# Designing a minibinder against a Streptomyces 4'-phosphopantetheinyl transferase

The target is a 4'-phosphopantetheinyl transferase family protein from Streptomyces.

Target sequence: MAPFPVGVDAEAVRDLPVATLADDVLTGPEQESVRTAPEGTGRARAFLRCWTRKEAVLKAVGIGIVTDLTALETRAWAPGPAEVAVTAPTPRTVWHVADVVVPDGWTAALAVPADAEPGFTACQVVPGR

Starting minibinder: MIKEFTAPIPVDKLPDEVREILAENVRKLLEEIFSALNNGYTVTESGYEIRDDTLYIYIYLEN

Backbone model:
């Protein structure tokens, strides 16, 4: 099958130490968005939206890729899709990230290549030789 | 001409109901993406299958 790398992540909204995690995981704009959310579940959900977008991108990029999460801007404060740029030595550095609808109490994201080159190009029939 | 796209997508362990809803909505989004990007091909069928911790999405296109 021709590769069209896709990443997906889903997380249950839960209590977690957002203040402790934010400095290691979030960009400045992401931290601001989380800080302005209502305390408690609101901040946890805001943080996990950022987290799921980052994880979707990293899964699409590949297992074992290490990157500075605080430099991985996901624009999770907006509900619409975003272009996410990965600073790593990879063939693709720009990804299209969108939220995926999931049941209440969950958040999820999908990442696809930003150039959106379908894998079917690699599956095209080679002209006869 | 018929083309097939298949995407194996590792997912974390999820409750069955959440996994099924996630799978269907990922299928829908990928179908929309292929429809929007394909000027010479039409999506004729799409589906998914879940095995263990892997979501498999299938998209069939014709021109």

All structures and binding effects described here are predicted by computation, and none has been measured in a laboratory.

## 1. V18Y

The binder edit V18Y is predicted to be severely damaging. In the parent, here the starting design, V18 lies in the helix and rests against the target's P103 and W106. With tyrosine, the binder cannot be placed reliably on the target. The likely reason is that a large aromatic ring does not fit the space that valine fills.

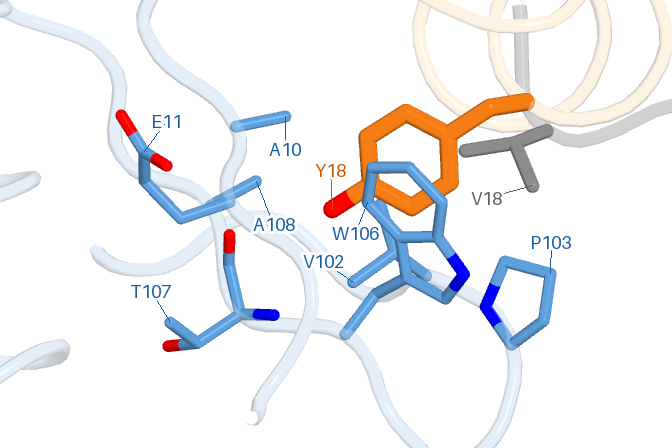
V18Y overlaid on the parent's pose near the target's V102, P103 and W106, with the old side chain gray, the new one orange and target residues blue. Each close-up shows one of several predicted models, with close polar atoms joined by dashes; the text counts only contacts that most of the models share.

## 2. I21V

I21V is expected to leave affinity about the same, and the parent stays. The isoleucine, also in the helix, touches the target's P103. Valine keeps that contact and meets the target's V102 as well, so either branched hydrophobic side chain seems adequate here.

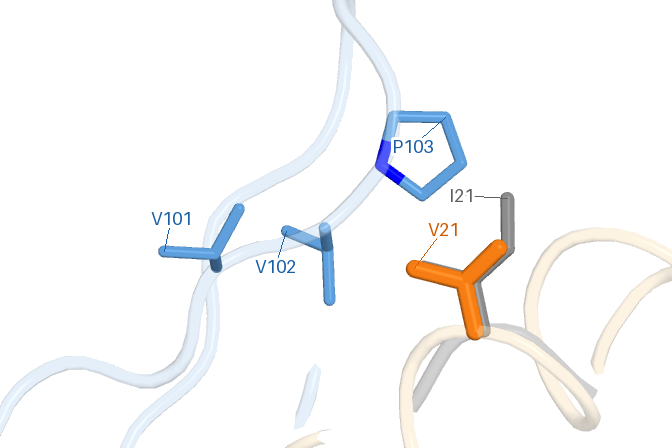
I21V beside the target's V101, V102 and P103.

## 3. A7V/L61H

A7V/L61H is predicted to be tolerated, but brings no clear gain and is not kept. In the binder's first strand, A7 only grazes the target's V6, whereas valine makes firmer contact. The binder's F5 also picks up the target's P3. Position 61, in the third strand, has no lasting contact with the target as leucine or histidine.

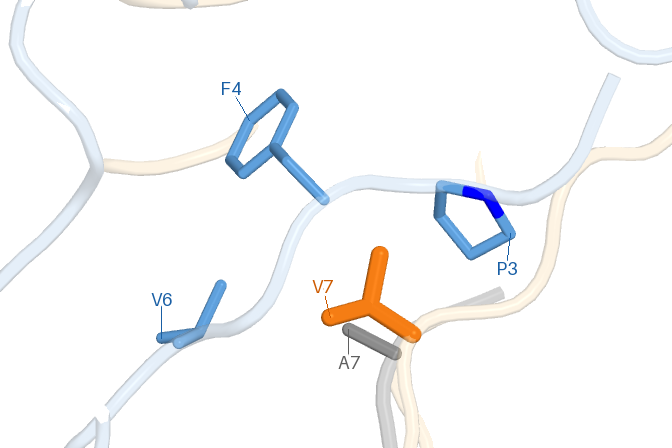
A7V with the target's P3, F4 and V6.

## 4. K3M/A7W/L29Q

The variant K3M/A7W/L29Q is predicted to bind better and becomes the parent. In the first strand, K3 hardly reaches the target's Q124, while methionine lies against the target's F120. W7 spreads across the target's A2, P3, F4 and V6 and hydrogen-bonds to the backbone of that F4. In the helix, Q29 keeps leucine's contacts with the target's V100 and L110, and its amide adds a hydrogen bond to the backbone of the target's D99.

Nearby, the binder's T6 gains a backbone hydrogen bond with the target's M1, and the binder's F5 trades the target's F4 for P3 and F120. Broader nonpolar contact and new hydrogen bonds plausibly both help, but no edit can be credited alone.

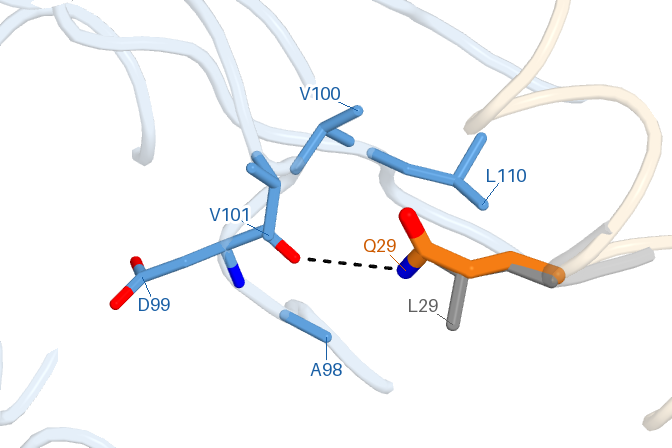
L29Q among the target's D99, V100 and L110.

## 5. M1D/V26W/Q29M

M1D/V26W/Q29M is expected to reduce affinity sharply and is discarded. In the parent, the binder's M1 touches the target's Q124 and V125, V26 sits against the target's V8 and V100, and Q29 bonds to the target's backbone at D99. The variant has no dependable bound structure. Aspartate brings charge to a largely nonpolar contact, tryptophan may crowd the helix face, and methionine cannot replace the amide's hydrogen bond. Any of these could be responsible.

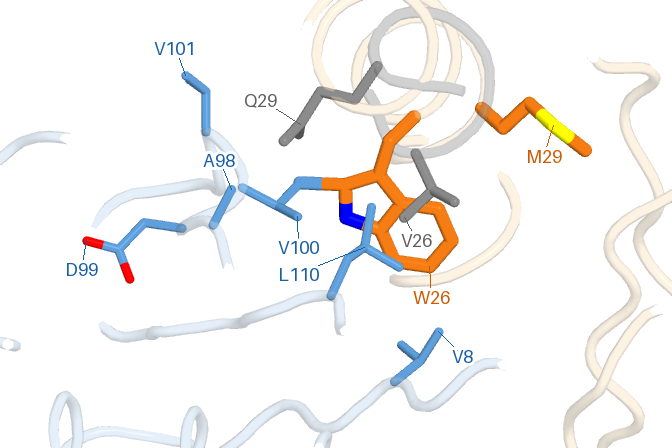
V26W and Q29M near the target's V8, D99, V100 and L110.

## 6. T6A

For T6A, predicted binding is essentially unchanged, so threonine stays. This strand residue forms backbone-to-backbone hydrogen bonds with the target's M1 and A2. Alanine preserves them, as one would expect of bonds that do not involve the side chain.

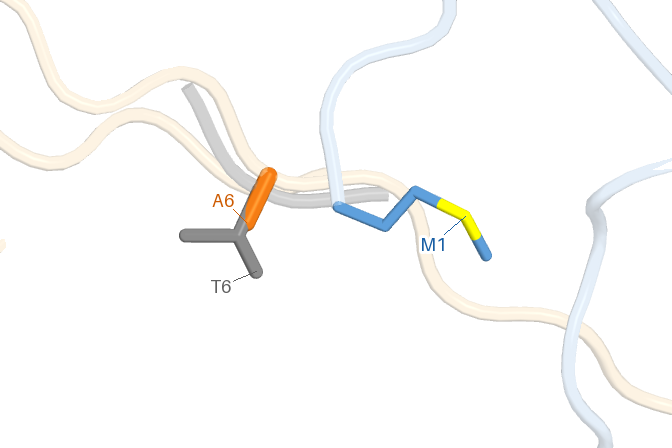
T6A next to the target's M1.

## 7. I9S

With I9S, the binder is predicted to bind worse than the parent. I9, in the first strand, nestles against the target's V6 and V8, but serine only brushes V8. A small polar side chain probably leaves these valines poorly covered, and a new contact between the binder's L30 and the target's L110 does not make up for it.

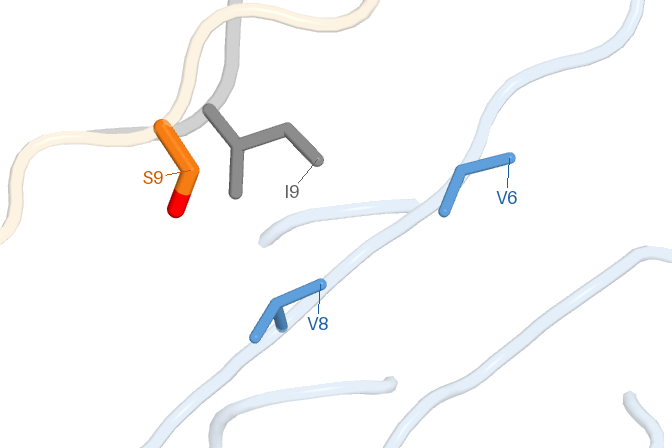
I9S facing the target's V6 and V8.

## 8. L14D

L14D is predicted to be highly damaging. L14 sits in the loop before the helix, where it contacts the target's A10 and W106. With aspartate, no trustworthy complex emerges. A carboxylate is costly to strip of water, and this hydrophobic patch probably offers it little in return.

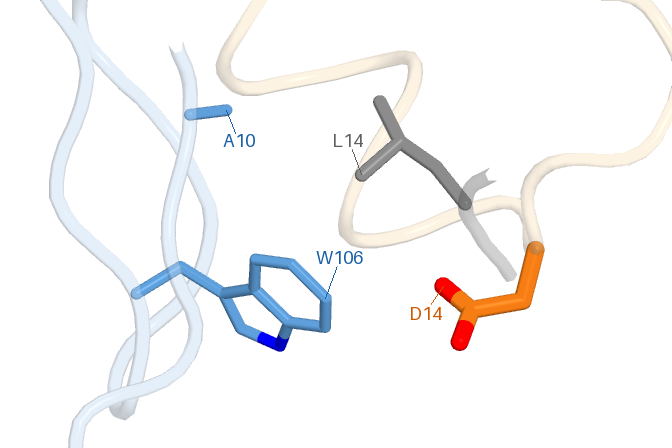
L14D superimposed on the parent's pose, with the target's A10 and W106.

## 9. M1L/L22I

The pair M1L/L22I is predicted to be tolerated, without displacing the parent. At the binder's N-terminus, leucine keeps the target's V125 but loses Q124. In the helix, L22 touches the target's V8, V100 and V102, whereas isoleucine retains only V102. The binder's V18 also loses the target's P103. The contacts do not explain why these losses cost so little, though both edits preserve hydrophobic character and approximate size.

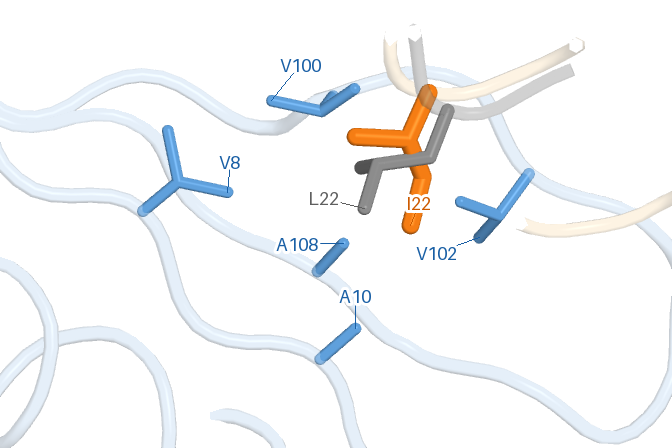
L22I among the target's V8, V100 and V102.

## 10. T6S

T6S is expected to have no real effect on affinity and is not adopted. Serine keeps the backbone pairing with the target's M1 and A2 and adds a side-chain hydrogen bond to the backbone of that M1. Together with T6A, this suggests that the main chain is what matters at position 6.

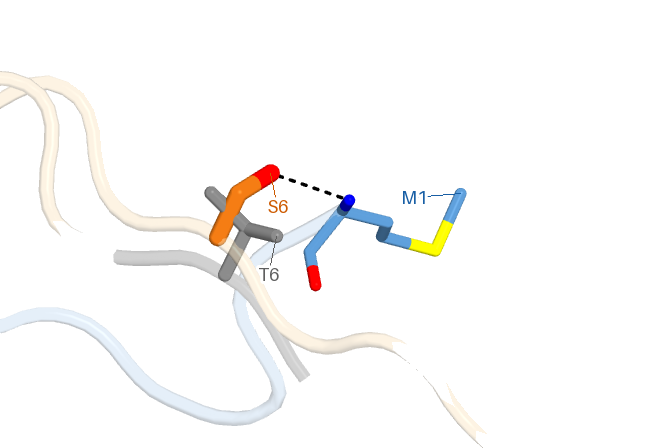
T6S alongside the target's M1.

## 11. L30Y

The L30Y variant is predicted to bind far worse. In the parent's helix, L30 makes only light contact with the target's F4, V6 and V112. Tyrosine nevertheless leaves the binding mode unresolved. Light contact apparently does not imply room for a rigid ring and its hydroxyl.

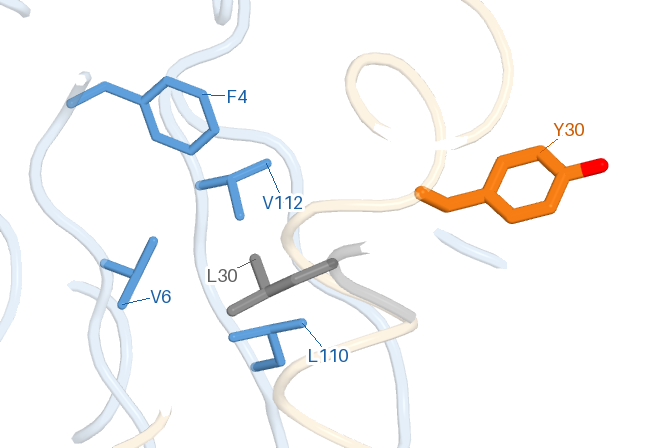
L30Y placed on the parent's pose, near the target's F4, V6, L110 and V112.

## 12. I9W

I9W is expected to reduce affinity greatly. Isoleucine fits against the target's V6 and V8, whereas the tryptophan variant finds no convincing placement. Since serine is also unfavorable, position 9 appears to need a hydrophobic side chain of moderate size.

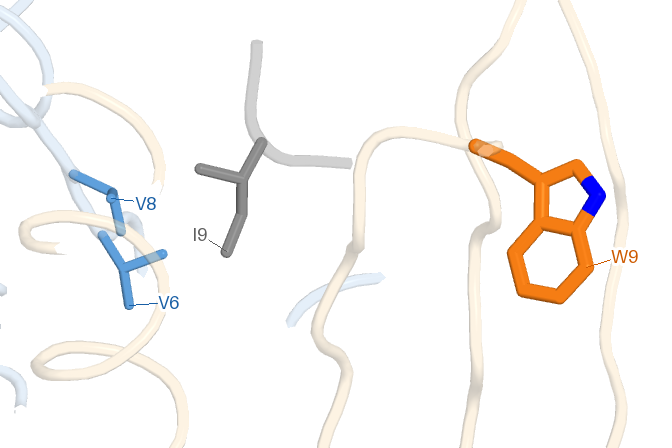
I9W mapped onto the parent's pose beside the target's V6 and V8.

## 13. N25M

A large loss of affinity is predicted for N25M. From the helix, N25 hydrogen-bonds to the backbone of the target's V101. Methionine replaces that bond with nonpolar contacts to the target's V100 and V101, and the binder's F5 and F34 both lose the target's F120. The amide probably satisfies a backbone group that methionine covers without pairing, so a polar residue can matter even among valines.

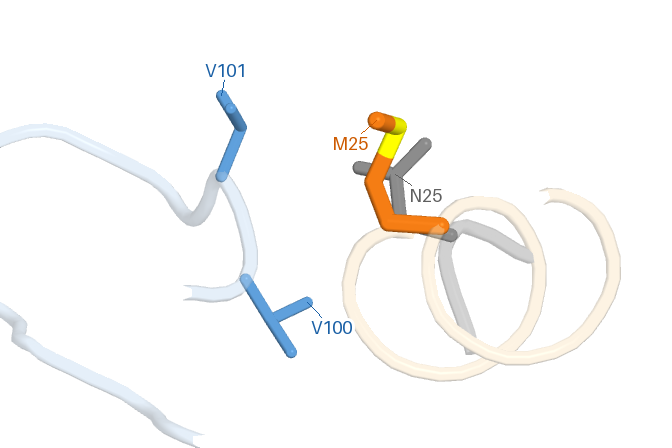
N25M with the target's V100 and V101.

## 14. L14I

L14I is predicted to be tolerated with no clear benefit, and leucine stays. Isoleucine keeps the contact with the target's W106 but gives up A10, while the binder's M1 loses the target's V125. Set beside L14D, this suggests that hydrophobic cover for the target's W106 matters more than the exact side-chain shape.

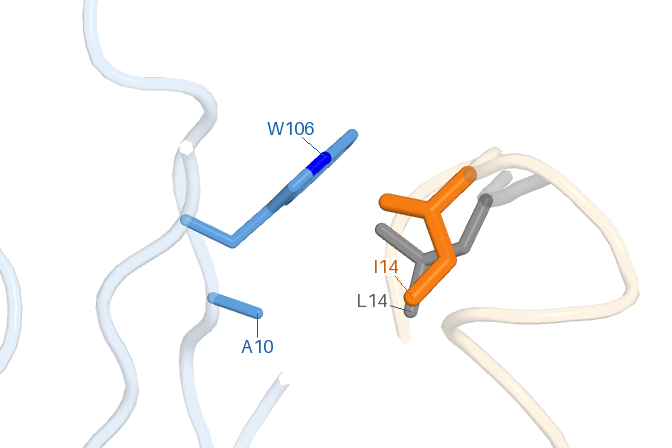
L14I next to the target's A10 and W106.

## 15. D12P/L37R

D12P/L37R is predicted to be advantageous and is carried forward as the parent. The binder's loop residue D12 lies close to the target's D9 and E11, which share its negative charge. Proline removes that charge and lightly touches the target's D9, A10 and K59. In the helix, L37 contacts the target's E117 and P118, whereas arginine just skims the target's P3, F4 and A116.

The binder's L30 gains the target's V6 and L110, while its F5 and F34 lose the target's F120. Relief of charge repulsion is a plausible reason for the gain, but neither edit is tested alone.

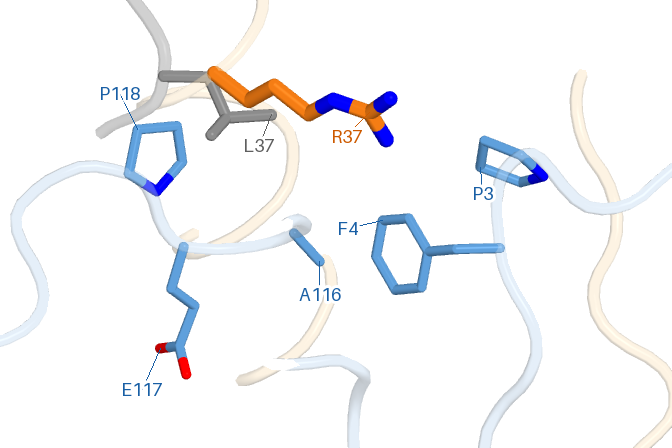
L37R near the target's P3, F4, A116, E117 and P118.

## 16. N39P

N39P is expected to enhance affinity, and this variant becomes the parent. Position 39 lies in the loop after the helix, and neither residue there holds a contact with the target. The changes appear elsewhere: the binder's L30 and F34 gain the target's F4, R37 hydrogen-bonds to the backbone of the target's P113, and the binder's Q29 and L30 lose the target's L110. Proline restricts the backbone and may thereby reposition the end of the helix, an indirect effect that the contacts cannot confirm.

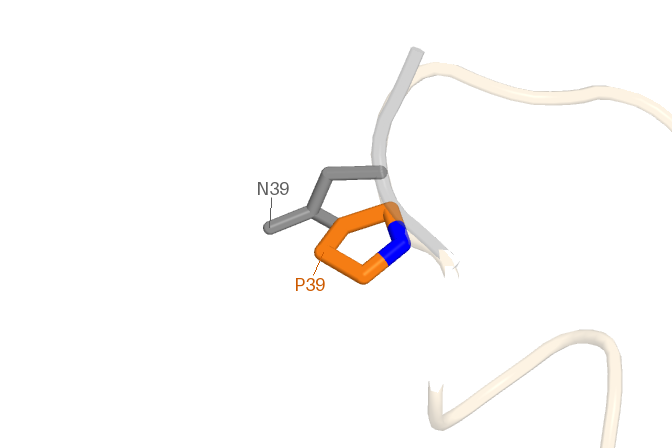
N39P with the old binder overlaid on the new pose, and no target residue near enough to be drawn.

## 17. L22Y/I33T/Y41F

L22Y/I33T/Y41F is predicted to bind much worse and is dropped. Y22 keeps the target's V8 and V102, loses V100 and reaches A10 and A108, while the binder's L14 loses that A10. Further along the helix, I33 rests on the target's V112, but threonine meets the target's F4 instead. Loop position 41 stays clear of the target. Crowding at 22 or lost hydrophobic cover at 33 could account for the result, and the variant does not separate them.

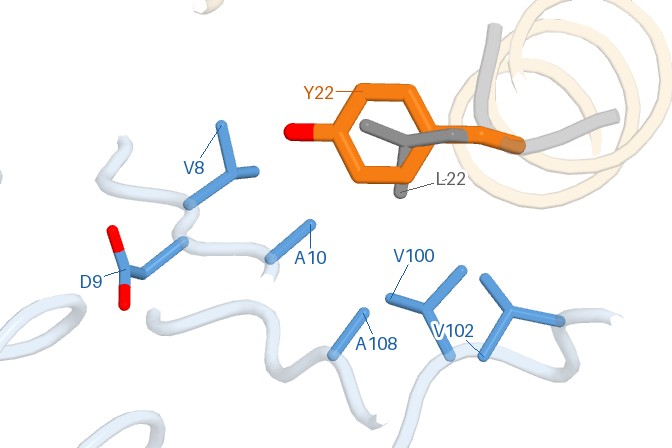
L22Y among the target's V8, A10, V100, V102 and A108.

## 18. P8I

Predicted affinity holds about level with P8I, so the parent is retained. P8, in the first strand, has only a glancing contact with the target's A2, and isoleucine has no persistent contact at all. The binder's P12 settles against the target's D9, with no evident benefit. The side chain at position 8 seems to contribute little.

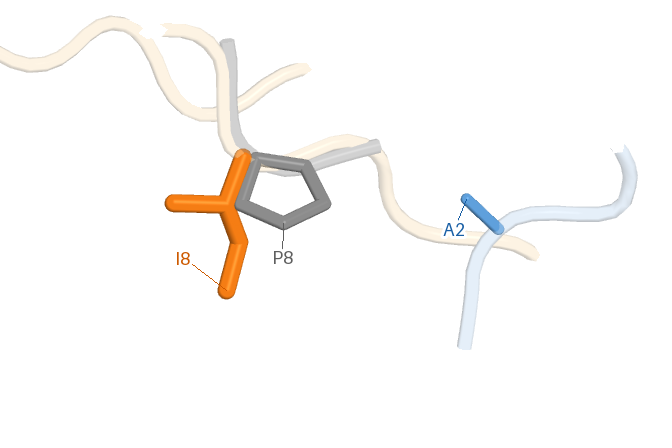
P8I near the target's A2.

## 19. V18M/L30I

V18M/L30I is predicted to be damaging and is not kept. M18 retains the target's P103 and W106 and adds V102, while I30 keeps the target's V6 but loses F4. The binder's L22 shifts from the target's V102 to A10, L14 loses that A10, and the binder's F34 loses the target's F4. The longer side chain at 18 may displace its neighbors, consistent with V18Y, but weaker contact with the target's F4 could equally be the cause.

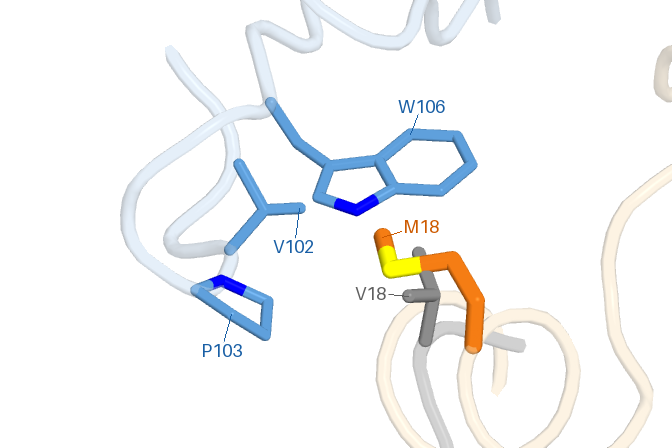
V18M beside the target's V102, P103 and W106.

## What the target wants from a binder

The best design overall is variant 16, which carries K3M/A7W/D12P/L29Q/L37R/N39P. It is predicted to bind far better than the starting design, and its interface is modelled with confidence.

Final sequence: MIMEFTWPIPVPKLPDEVREILAENVRKQLEEIFSARNPGYTVTESGYEIRDDTLYIYIYLEN

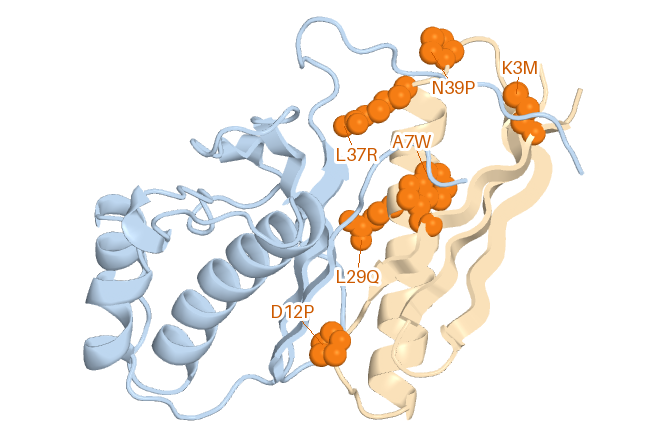
The whole final complex, with the target pale blue, the binder pale orange and the side chains that differ from the start as orange spheres.

The predictions favor a binder that covers the target's hydrophobic surface with closely fitted side chains. The binder's I9, V11, L22 and V26 surround the target's V8, while L14, P15, V18 and I21 cover the region of the target's P103 and W106. Aliphatic residues of moderate size suit positions 9, 14, 18, 21, 22 and 30, with some latitude at 14, 21 and 22. Aromatics have a place near the target's N-terminus, where the binder's W7 and F34 meet the target's P3 and F4. Beside them, the binder's I33 covers the target's V112.

The favored polar contacts are to the target's backbone. The binder's N25 bonds to the target's V101 and has the clearest individual support. Binder residues Q29 and R37 bond to the target's D99 and P113 respectively, and position 6 pairs through its main chain. Proline is favored at 39, and an uncharged residue at 12 may help near the target's D9 and E11, although the edits at 3, 7, 12, 29 and 37 improve the predictions only in combinations.

The predictions argue against aromatic bulk at binder positions 9, 18 and 30, and less certainly at 22 and 26. They also disfavor a small polar residue at 9, a negative charge at 14, and trading the amide at 25 for a hydrophobic side chain.